# Minibinder design against a TACK group cupin domain

The target was a cupin type-2 domain-containing protein from the TACK group of archaea, and the sequence used may be just one domain of it.

Target sequence: MKALGELFNIFNKPEYVVRPGIRLRPIYYTDVFMVILFVIEDEVPLHRHLSIQFGLILDGEAIFKIGDREFKVSGNTFYYIPSNVEHSVKVLKKPLYALDFFIPPREDYMKYFKNRSSL

Starting binder: MTEEEKELEKMLKAHEKVGKKMMPIEIDFSGFSKEQLLEFIRGILGEFIDAMVELGMDKERLYKERDELFNELAN

Backbone model:
């Protein structure tokens, strides 16, 4: 954690609760891509979305299910989730810090970028 | 089909084309520094930016925005 904070200035961004056990920090967005730091305590239930997603696990451990594939992730694991492919996360060592990129931006997360600090 | 729906489809097709280059679903970079990981991700974003530039978006703006992001991530 301390090493990540020294190399990544992402912990200066405000943090929002999406739902119990799932928090996020909005990092950056353009009309092409959106970048979010997720902090996950237990799980992300099975879901899908139109945006492609790729990301990097910064800390923690989890089991990712992406489509029919299941694999363990930990620090320095890169992953890619194609458009509309179902996926879920079960955290093994909490919290899981995932730096996620969405292309195009997720409309449902845009509200977290439009607070007073991000105007 | 509306203009907004047409534009979204174009963007999704461009992103799918880039995504096929990244068909490995996961890669373990144990042993890589955080700087090396950021450079890998920076390169991936460059591929998506290039696809959008071919669709008519402004190359200089998009690469400037990528640079701003990675300056924030690195510091």
């Amino acid at each position: 954690m301390k090493a990540l904070g020294e190399l990544f200035n992402i912990f200066n961004k405000p943090e929002y609760v999406v739902r119990p056990g799932i928090r996020l920090r909005p990092i950056y967005y353009t009309d092409v891509f959106m970048v979010i730091l997720f902090v996950i305590e237990d799980e992300v239930p099975l879901h899908r979305h139109l945006s492609i997603q790729f990301g990097l696990i910064l800390d923690g451990e989890a089991i990712f299910k992406i489509g029919d594939r299941e694999f363990k992730v930990s620090g320095n694991t890169f992953y890619y989730i194609p458009s509309n492919v179902e996926h879920s996360v079960k955290v093994l060592k909490k919290p899981l810090y995932a730096l996620d990129f969405f292309i195009p931006p997720r409309e449902d997360y845009m509200k977290y970028f439009k607070n007073r600090s991000s105007l | 089909m509306t203009e907004e729906e047409k534009e979204l489809e174009k963007m999704l097709k461009a992103h799918e084309k880039v995504g096929k280059k990244m068909m490995p679903i996961e890669i373990d970079f144990s042993g890589f520094s955080k700087e090396q990981l950021l450079e890998f991700i920076r390169g991936i974003l460059g591929e998506f930016i290039d696809a959008m530039v071919e669709l008519g978006m402004d190359k200089e703006r998009l690469y400037k925005e990528r640079d701003e992001l990675f300056n924030e991530l690195a510091n």

The site was a largely hydrophobic face built from target strands, including F54, L56, F78, Y80, F101 and I103, and bordered by loops and a short helix. The 75-residue binder met it with three helices and a short strand. All structures and binding outcomes here were computed, not measured. Each design changed binder residues in the baseline, the best design up to that point.

## 1. I25→V and R61→N

Binder loop residue I25 lay against target R69 and F71 and shared a backbone hydrogen bond with target Y80. R61, in helix 3, formed a salt bridge with target D31. Together the changes were predicted to impair binding greatly and were dropped. No reliable complex emerged, so either the shorter hydrophobe or the lost charge could have been responsible.

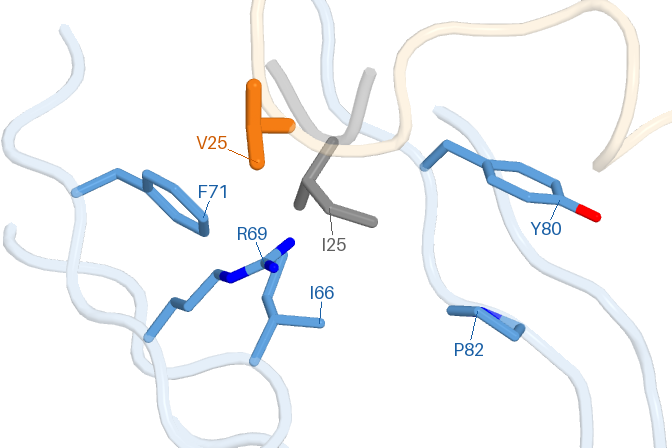
I25→V near target R69, F71 and Y80, with the old side chain gray, the new one orange and target residues blue. Throughout, dashed lines are the polar contacts of just the one model drawn; the description keeps to bonds found in a majority of the models.

## 2. P24→V and I27→V

Loop residue P24 had no consistent target contact, while strand residue I27 touched target F78 and paired with its backbone. Predicted affinity decreased sharply, and the baseline stayed. The binder could not be placed with confidence. Losing proline's rigidity or trimming I27 may have unsettled the strand pairing.

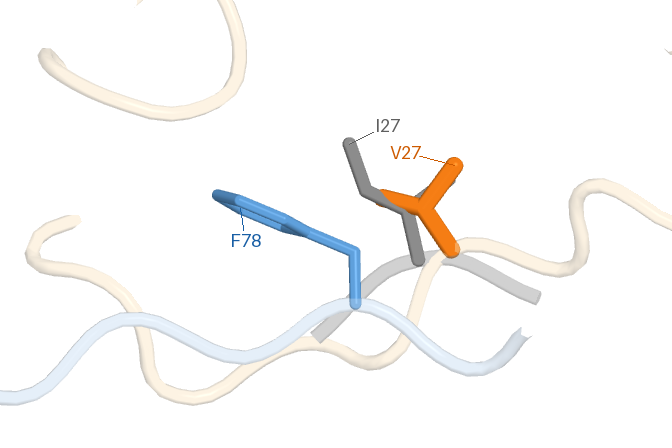
I27→V beside target F78.

## 3. A74→Y

A74, at the end of helix 3, only grazed target L7. With tyrosine, the modelled interaction was about as strong as before, and alanine was retained. The ring merely brushed target E6 and L7, suggesting that this position was too peripheral for bulk to help.

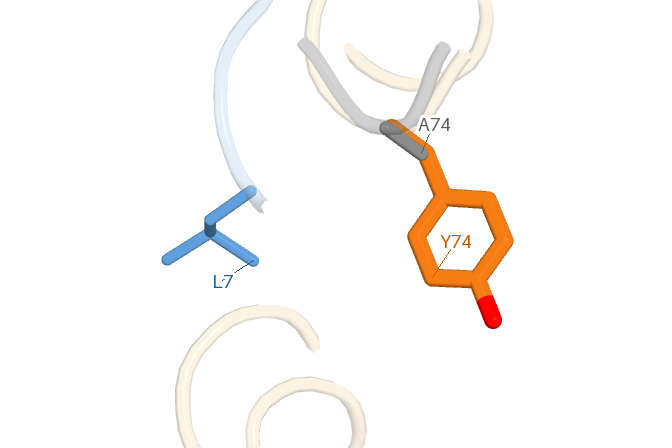
A74→Y next to target L7.

## 4. E65→I

E65, in helix 3, rested on target T30 and made a backbone-involving hydrogen bond with target Y28, but sat near the like charge of target D31. The change was predicted to impair binding and was discarded. Isoleucine contacted target T30 and F33 without the hydrogen bond, and the salt bridge from binder E26 to target R69 also disappeared. These losses may have outweighed the relief of charge repulsion.

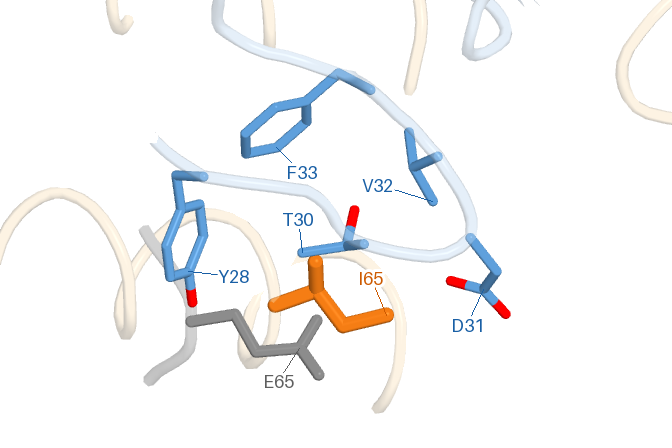
E65→I among target Y28, T30, D31 and F33.

## 5. I41→L

I41, in helix 2, touched target F78 and F101. Predicted affinity increased with leucine, and this design became the baseline. L41 reached target L56 while keeping F101. Leucine branches farther from the backbone and favors helices, so it probably fitted this hollow more comfortably at the same size.

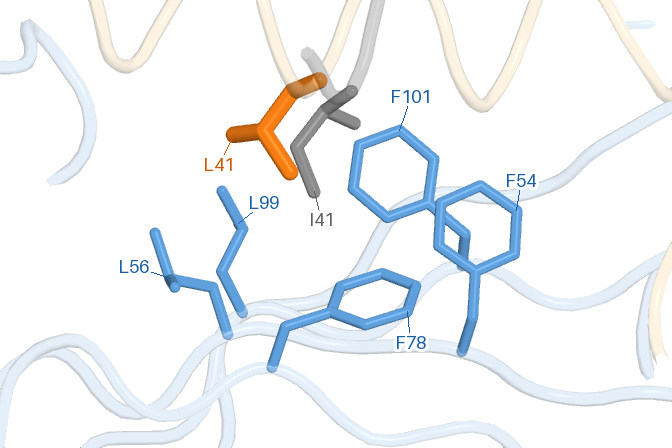
I41→L facing target L56, F78 and F101.

## 6. F29→Y

F29, in the loop after the binder's strand, contacted target N76 and F78 and was hydrogen-bonded to N76 through the backbone. Tyrosine left predicted affinity essentially unchanged and was not adopted. It kept the same partners, with a backbone-to-backbone bond to target N76, and its hydroxyl apparently added little.

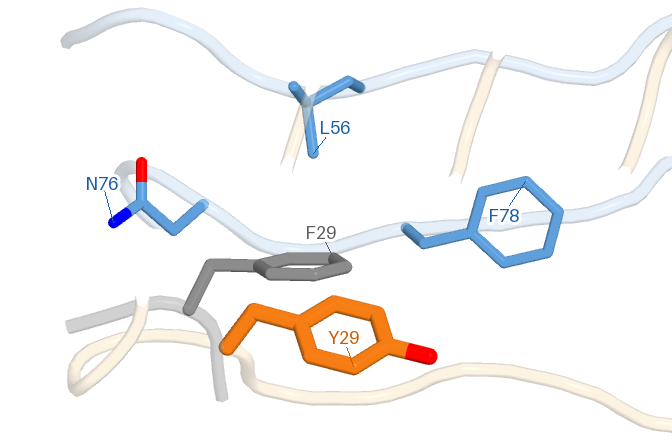
F29→Y beside target L56, N76 and F78.

## 7. F29→L

Here the same phenylalanine, lying against target N76 and F78, became leucine. The modelled interaction got stronger, and L29 was carried forward. It touched both target residues and paired with the N76 backbone, while binder I25 gained contact with target R69. A ring was evidently unnecessary, and the smaller side chain may have let the loop settle better.

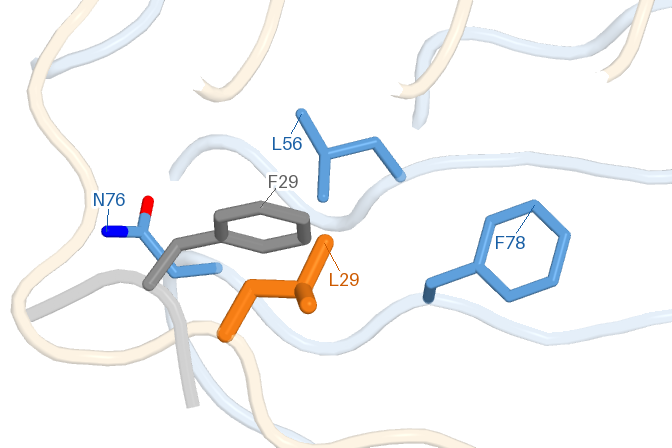
F29→L with target L56, N76 and F78.

## 8. H15→D and F48→H

H15, in helix 1, touched target I52 and I103, and F48, in helix 2, touched target I52, F54 and I103. The pair was predicted to improve binding and entered the baseline. D15 kept its predecessor's neighbors. H48 gave up target F54 but met target Y80 and hydrogen-bonded to it, and binder L8 and L12 gained contact with target P104. A polar ring plausibly suited the spot beside a tyrosine, though neither change was tested alone.

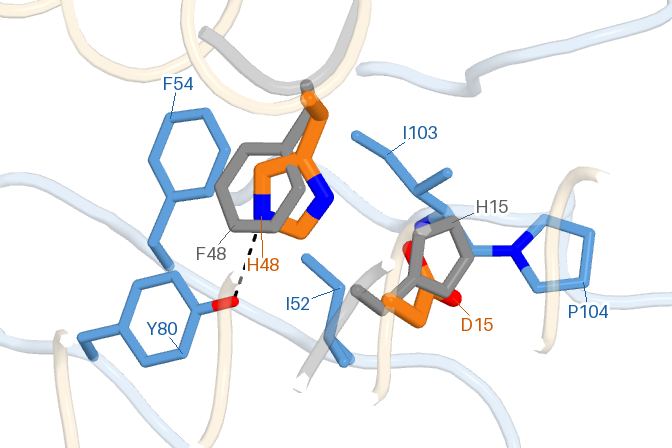
F48→H and H15→D near target I52, F54, Y80 and I103.

## 9. E26→Y

In this baseline, strand residue E26 lay against target F71 and T77. The change made no appreciable difference to predicted binding, so glutamate stayed. Tyrosine additionally reached target V73, but extra contact at this probably exposed edge seemed to be worth little.

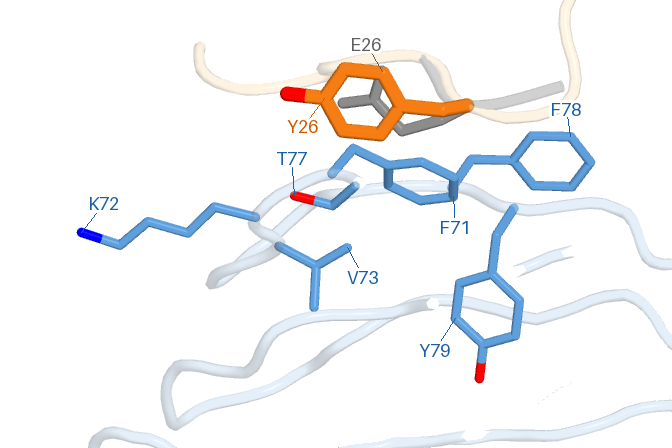
E26→Y alongside target F71, V73 and T77.

## 10. L12→I

L12, in helix 1, contacted target L50 and P104. Predicted affinity held about level, and leucine was kept. Isoleucine touched only target L50, which suggested that this position's contact with P104 was dispensable.

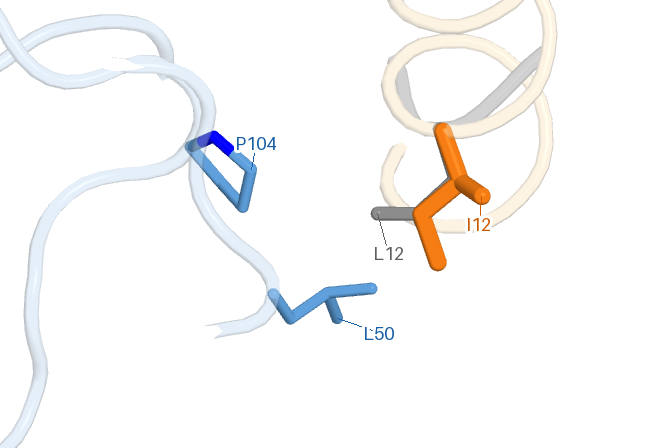
L12→I near target L50 and P104.

## 11. L29→I

L29 paired with the backbone of target N76 and leaned on N76 and F78. With isoleucine the modelled interaction got weaker, and the baseline stood. I29 retained target N76 but lost F78, which phenylalanine, tyrosine and leucine had all reached. Branching next to the backbone probably kept it from extending to that ring.

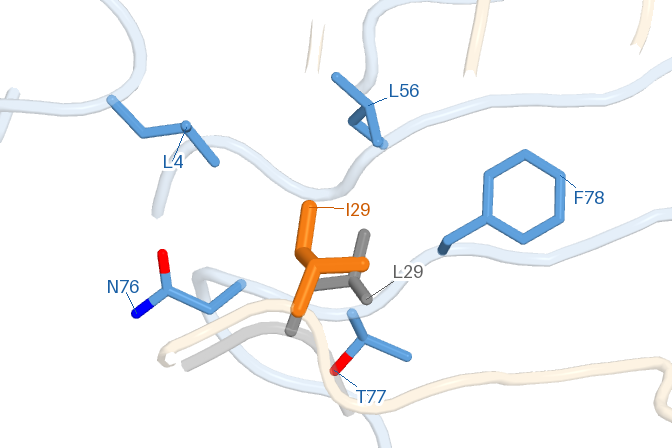
L29→I beside target N76 and F78.

## 12. I44→P and L69→I

I44, in helix 2, touched target F54, F78 and Y80, while L69, in helix 3, touched target Y28, F33, V35 and F101. This design was predicted to impair binding severely and was set aside. It yielded no dependable binding arrangement. Proline lacks the backbone NH that a helix needs and was a likely culprit, but isoleucine may also have fitted poorly.

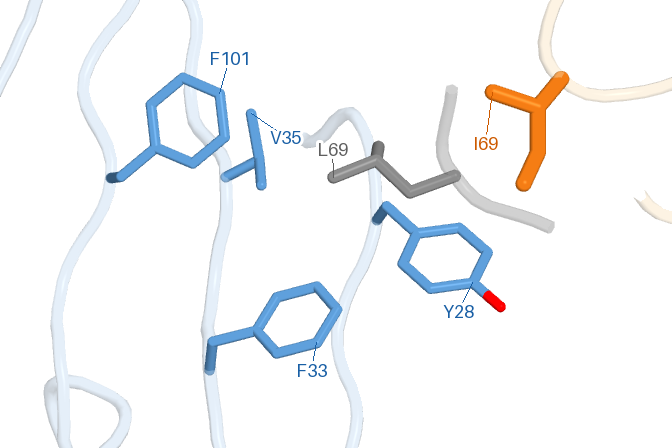
L69→I laid onto the baseline pose, with target Y28, F33, V35 and F101.

## 13. L69→V

This time L69, with its contacts to target Y28, F33, V35 and F101, was changed alone. Predicted affinity decreased steeply, so leucine remained. Valine kept target F33 and V35 but lost Y28 and F101, and new hydrogen bonds from binder D15 to target Y80 and S83 did not compensate. The pocket appeared to need leucine's reach.

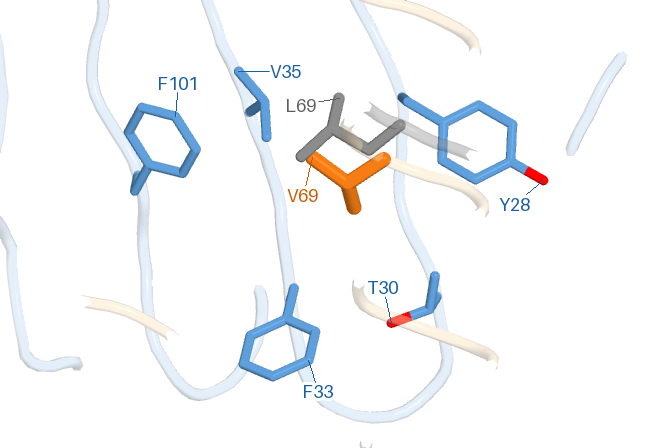
V69 replacing L69 among target Y28, F33, V35 and F101.

## 14. F40→L and L41→I

In helix 2, F40 rested on target F78, and L41 by now contacted target F54, L56, F78 and F101. The modelled interaction got much weaker, and neither change was kept. L40 still touched target F78, but I41 met only target F8 and F101, and binder L37 lost target L56 and N76. This agreed with the preference for leucine in design 5, although removing the ring at 40 may have added to the loss.

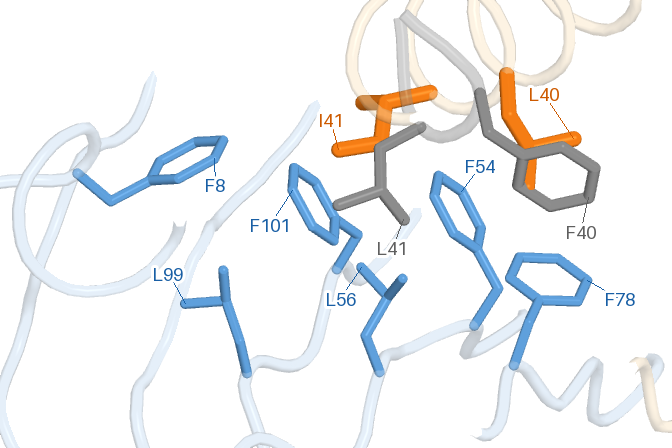
L41→I and F40→L facing target F8, L56, F78 and F101.

## 15. R61→E and E65→Q

In this baseline, R61 only skimmed target V32, and E65 lay against target T30 and F33. Predicted binding was much the same after both changes, and the baseline was retained. E61 had no lasting target contact, while Q65 kept both neighbors and hydrogen-bonded to target T30. Either both effects were small or they offset each other.

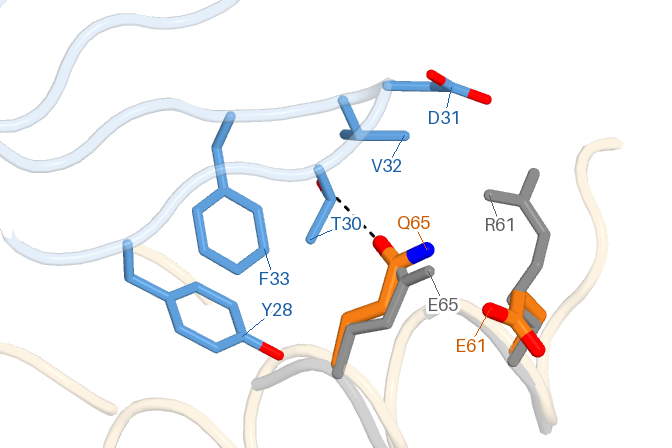
E65→Q and R61→E near target T30, D31, V32 and F33.

## 16. L45→Q and E68→Q

L45, in helix 2, touched target F33, and E68, in helix 3, hydrogen-bonded to target Y28. A large decrease in predicted affinity followed, and both changes were dropped. No trustworthy complex was obtained. Placing a polar amide against a hydrophobic surface at 45 seemed the likelier cause, but the two effects were not separated.

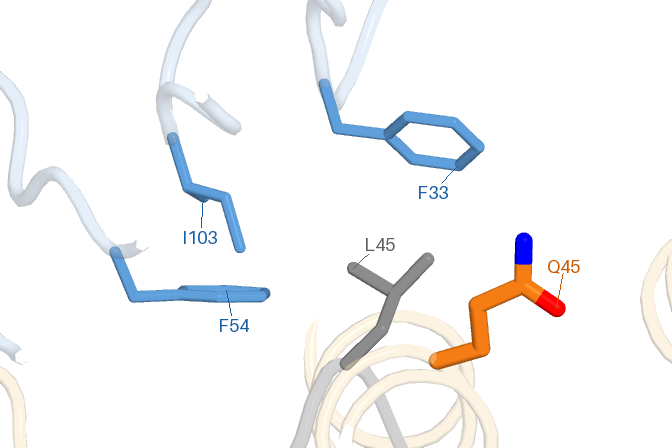
L45→Q laid onto the baseline pose, near target F33, F54 and I103.

## 17. L41→F and E72→D

L41 sat among target F54, L56, F78 and F101. E72, in helix 3, formed a salt bridge with target K13 and a backbone-involving hydrogen bond with target N9. The changes were predicted to impair binding and were not carried forward. F41 kept those neighbors and added target G55, but binder L29 and L37 lost target N76. D72 made neither polar link and only grazed target Y28. Crowding by the ring, aspartate's shorter reach, or both could have explained the result.

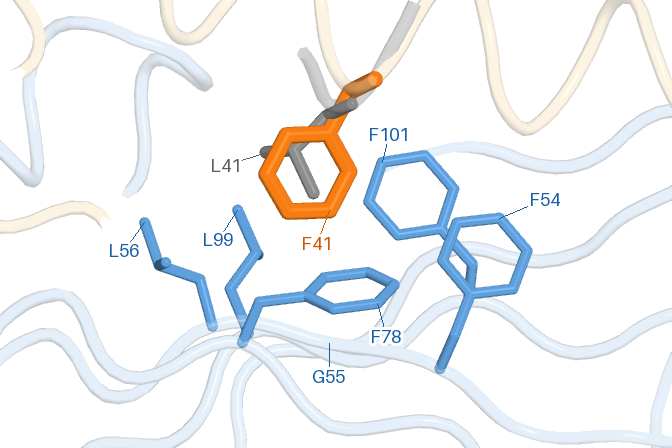
L41→F among target F54, G55, L56, F78 and F101.

## 18. M11→I and E65→F

M11, in helix 1, contacted target V32 and P104, and E65 contacted target T30 and F33. The modelled interaction got stronger, and both changes were adopted. I11 added target I103. F65 spread over target T30, V32 and F33 and made a backbone-involving hydrogen bond with Y28, while binder R61 regained its salt bridge to target D31. A broad ring may have covered this loop better than isoleucine did in design 4, but the gain could also have come from I11.

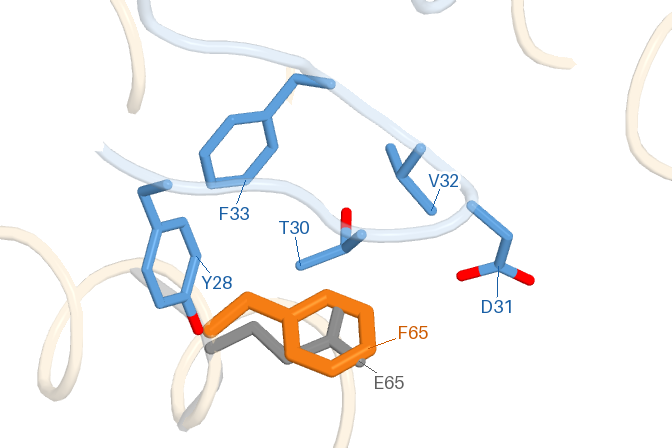
E65→F against target Y28, T30, V32 and F33.

## The final binder

Design 18 was the best overall, with a confidently modelled interface and far higher predicted affinity than the start. It carried M11→I, H15→D, F29→L, I41→L, F48→H and E65→F.

Final sequence: MTEEEKELEKILKADEKVGKKMMPIEIDLSGFSKEQLLEFLRGILGEHIDAMVELGMDKERLYKFRDELFNELAN

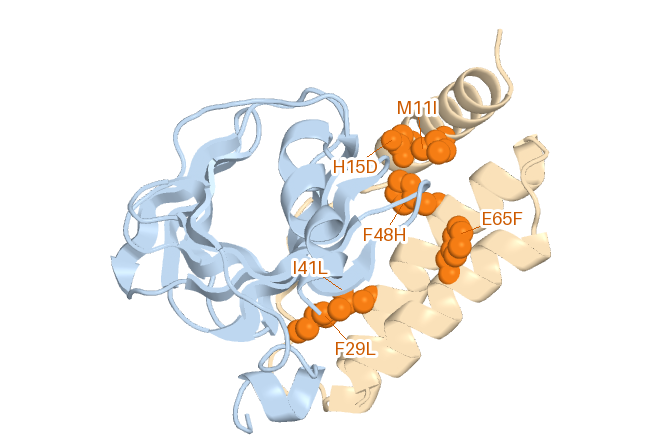
The final complex, with the target pale blue, the binder pale orange and side chains that differ from the start as orange spheres.

## What this target wants

The predictions favored well-fitted hydrophobic side chains over sheer bulk. The clearest preferences were for leucine at binder position 41, among target F54, L56, F78 and F101; at 69, spanning target Y28, F33, V35 and F101; and at 29, reaching target F78. Binder I25, I27 and L29 supplied backbone pairing with target Y80, F78 and N76, while F40, I44 and L45 covered the target's aromatic surface.

Around that core, the predictions favored H48 beside target Y80 together with D15, and F65 over the target's T30–F33 loop together with I11, each supported only as a pair. The changes tried at binder positions 12, 26 and 74 made little difference.

The predictions argued against isoleucine at binder positions 29, 41 and 65 and valine at 69. Less certainly, because they came with other changes, they also disfavored shortening I25, I27 or E72, a ring at 41, proline within helix 2 and a polar side chain at 45.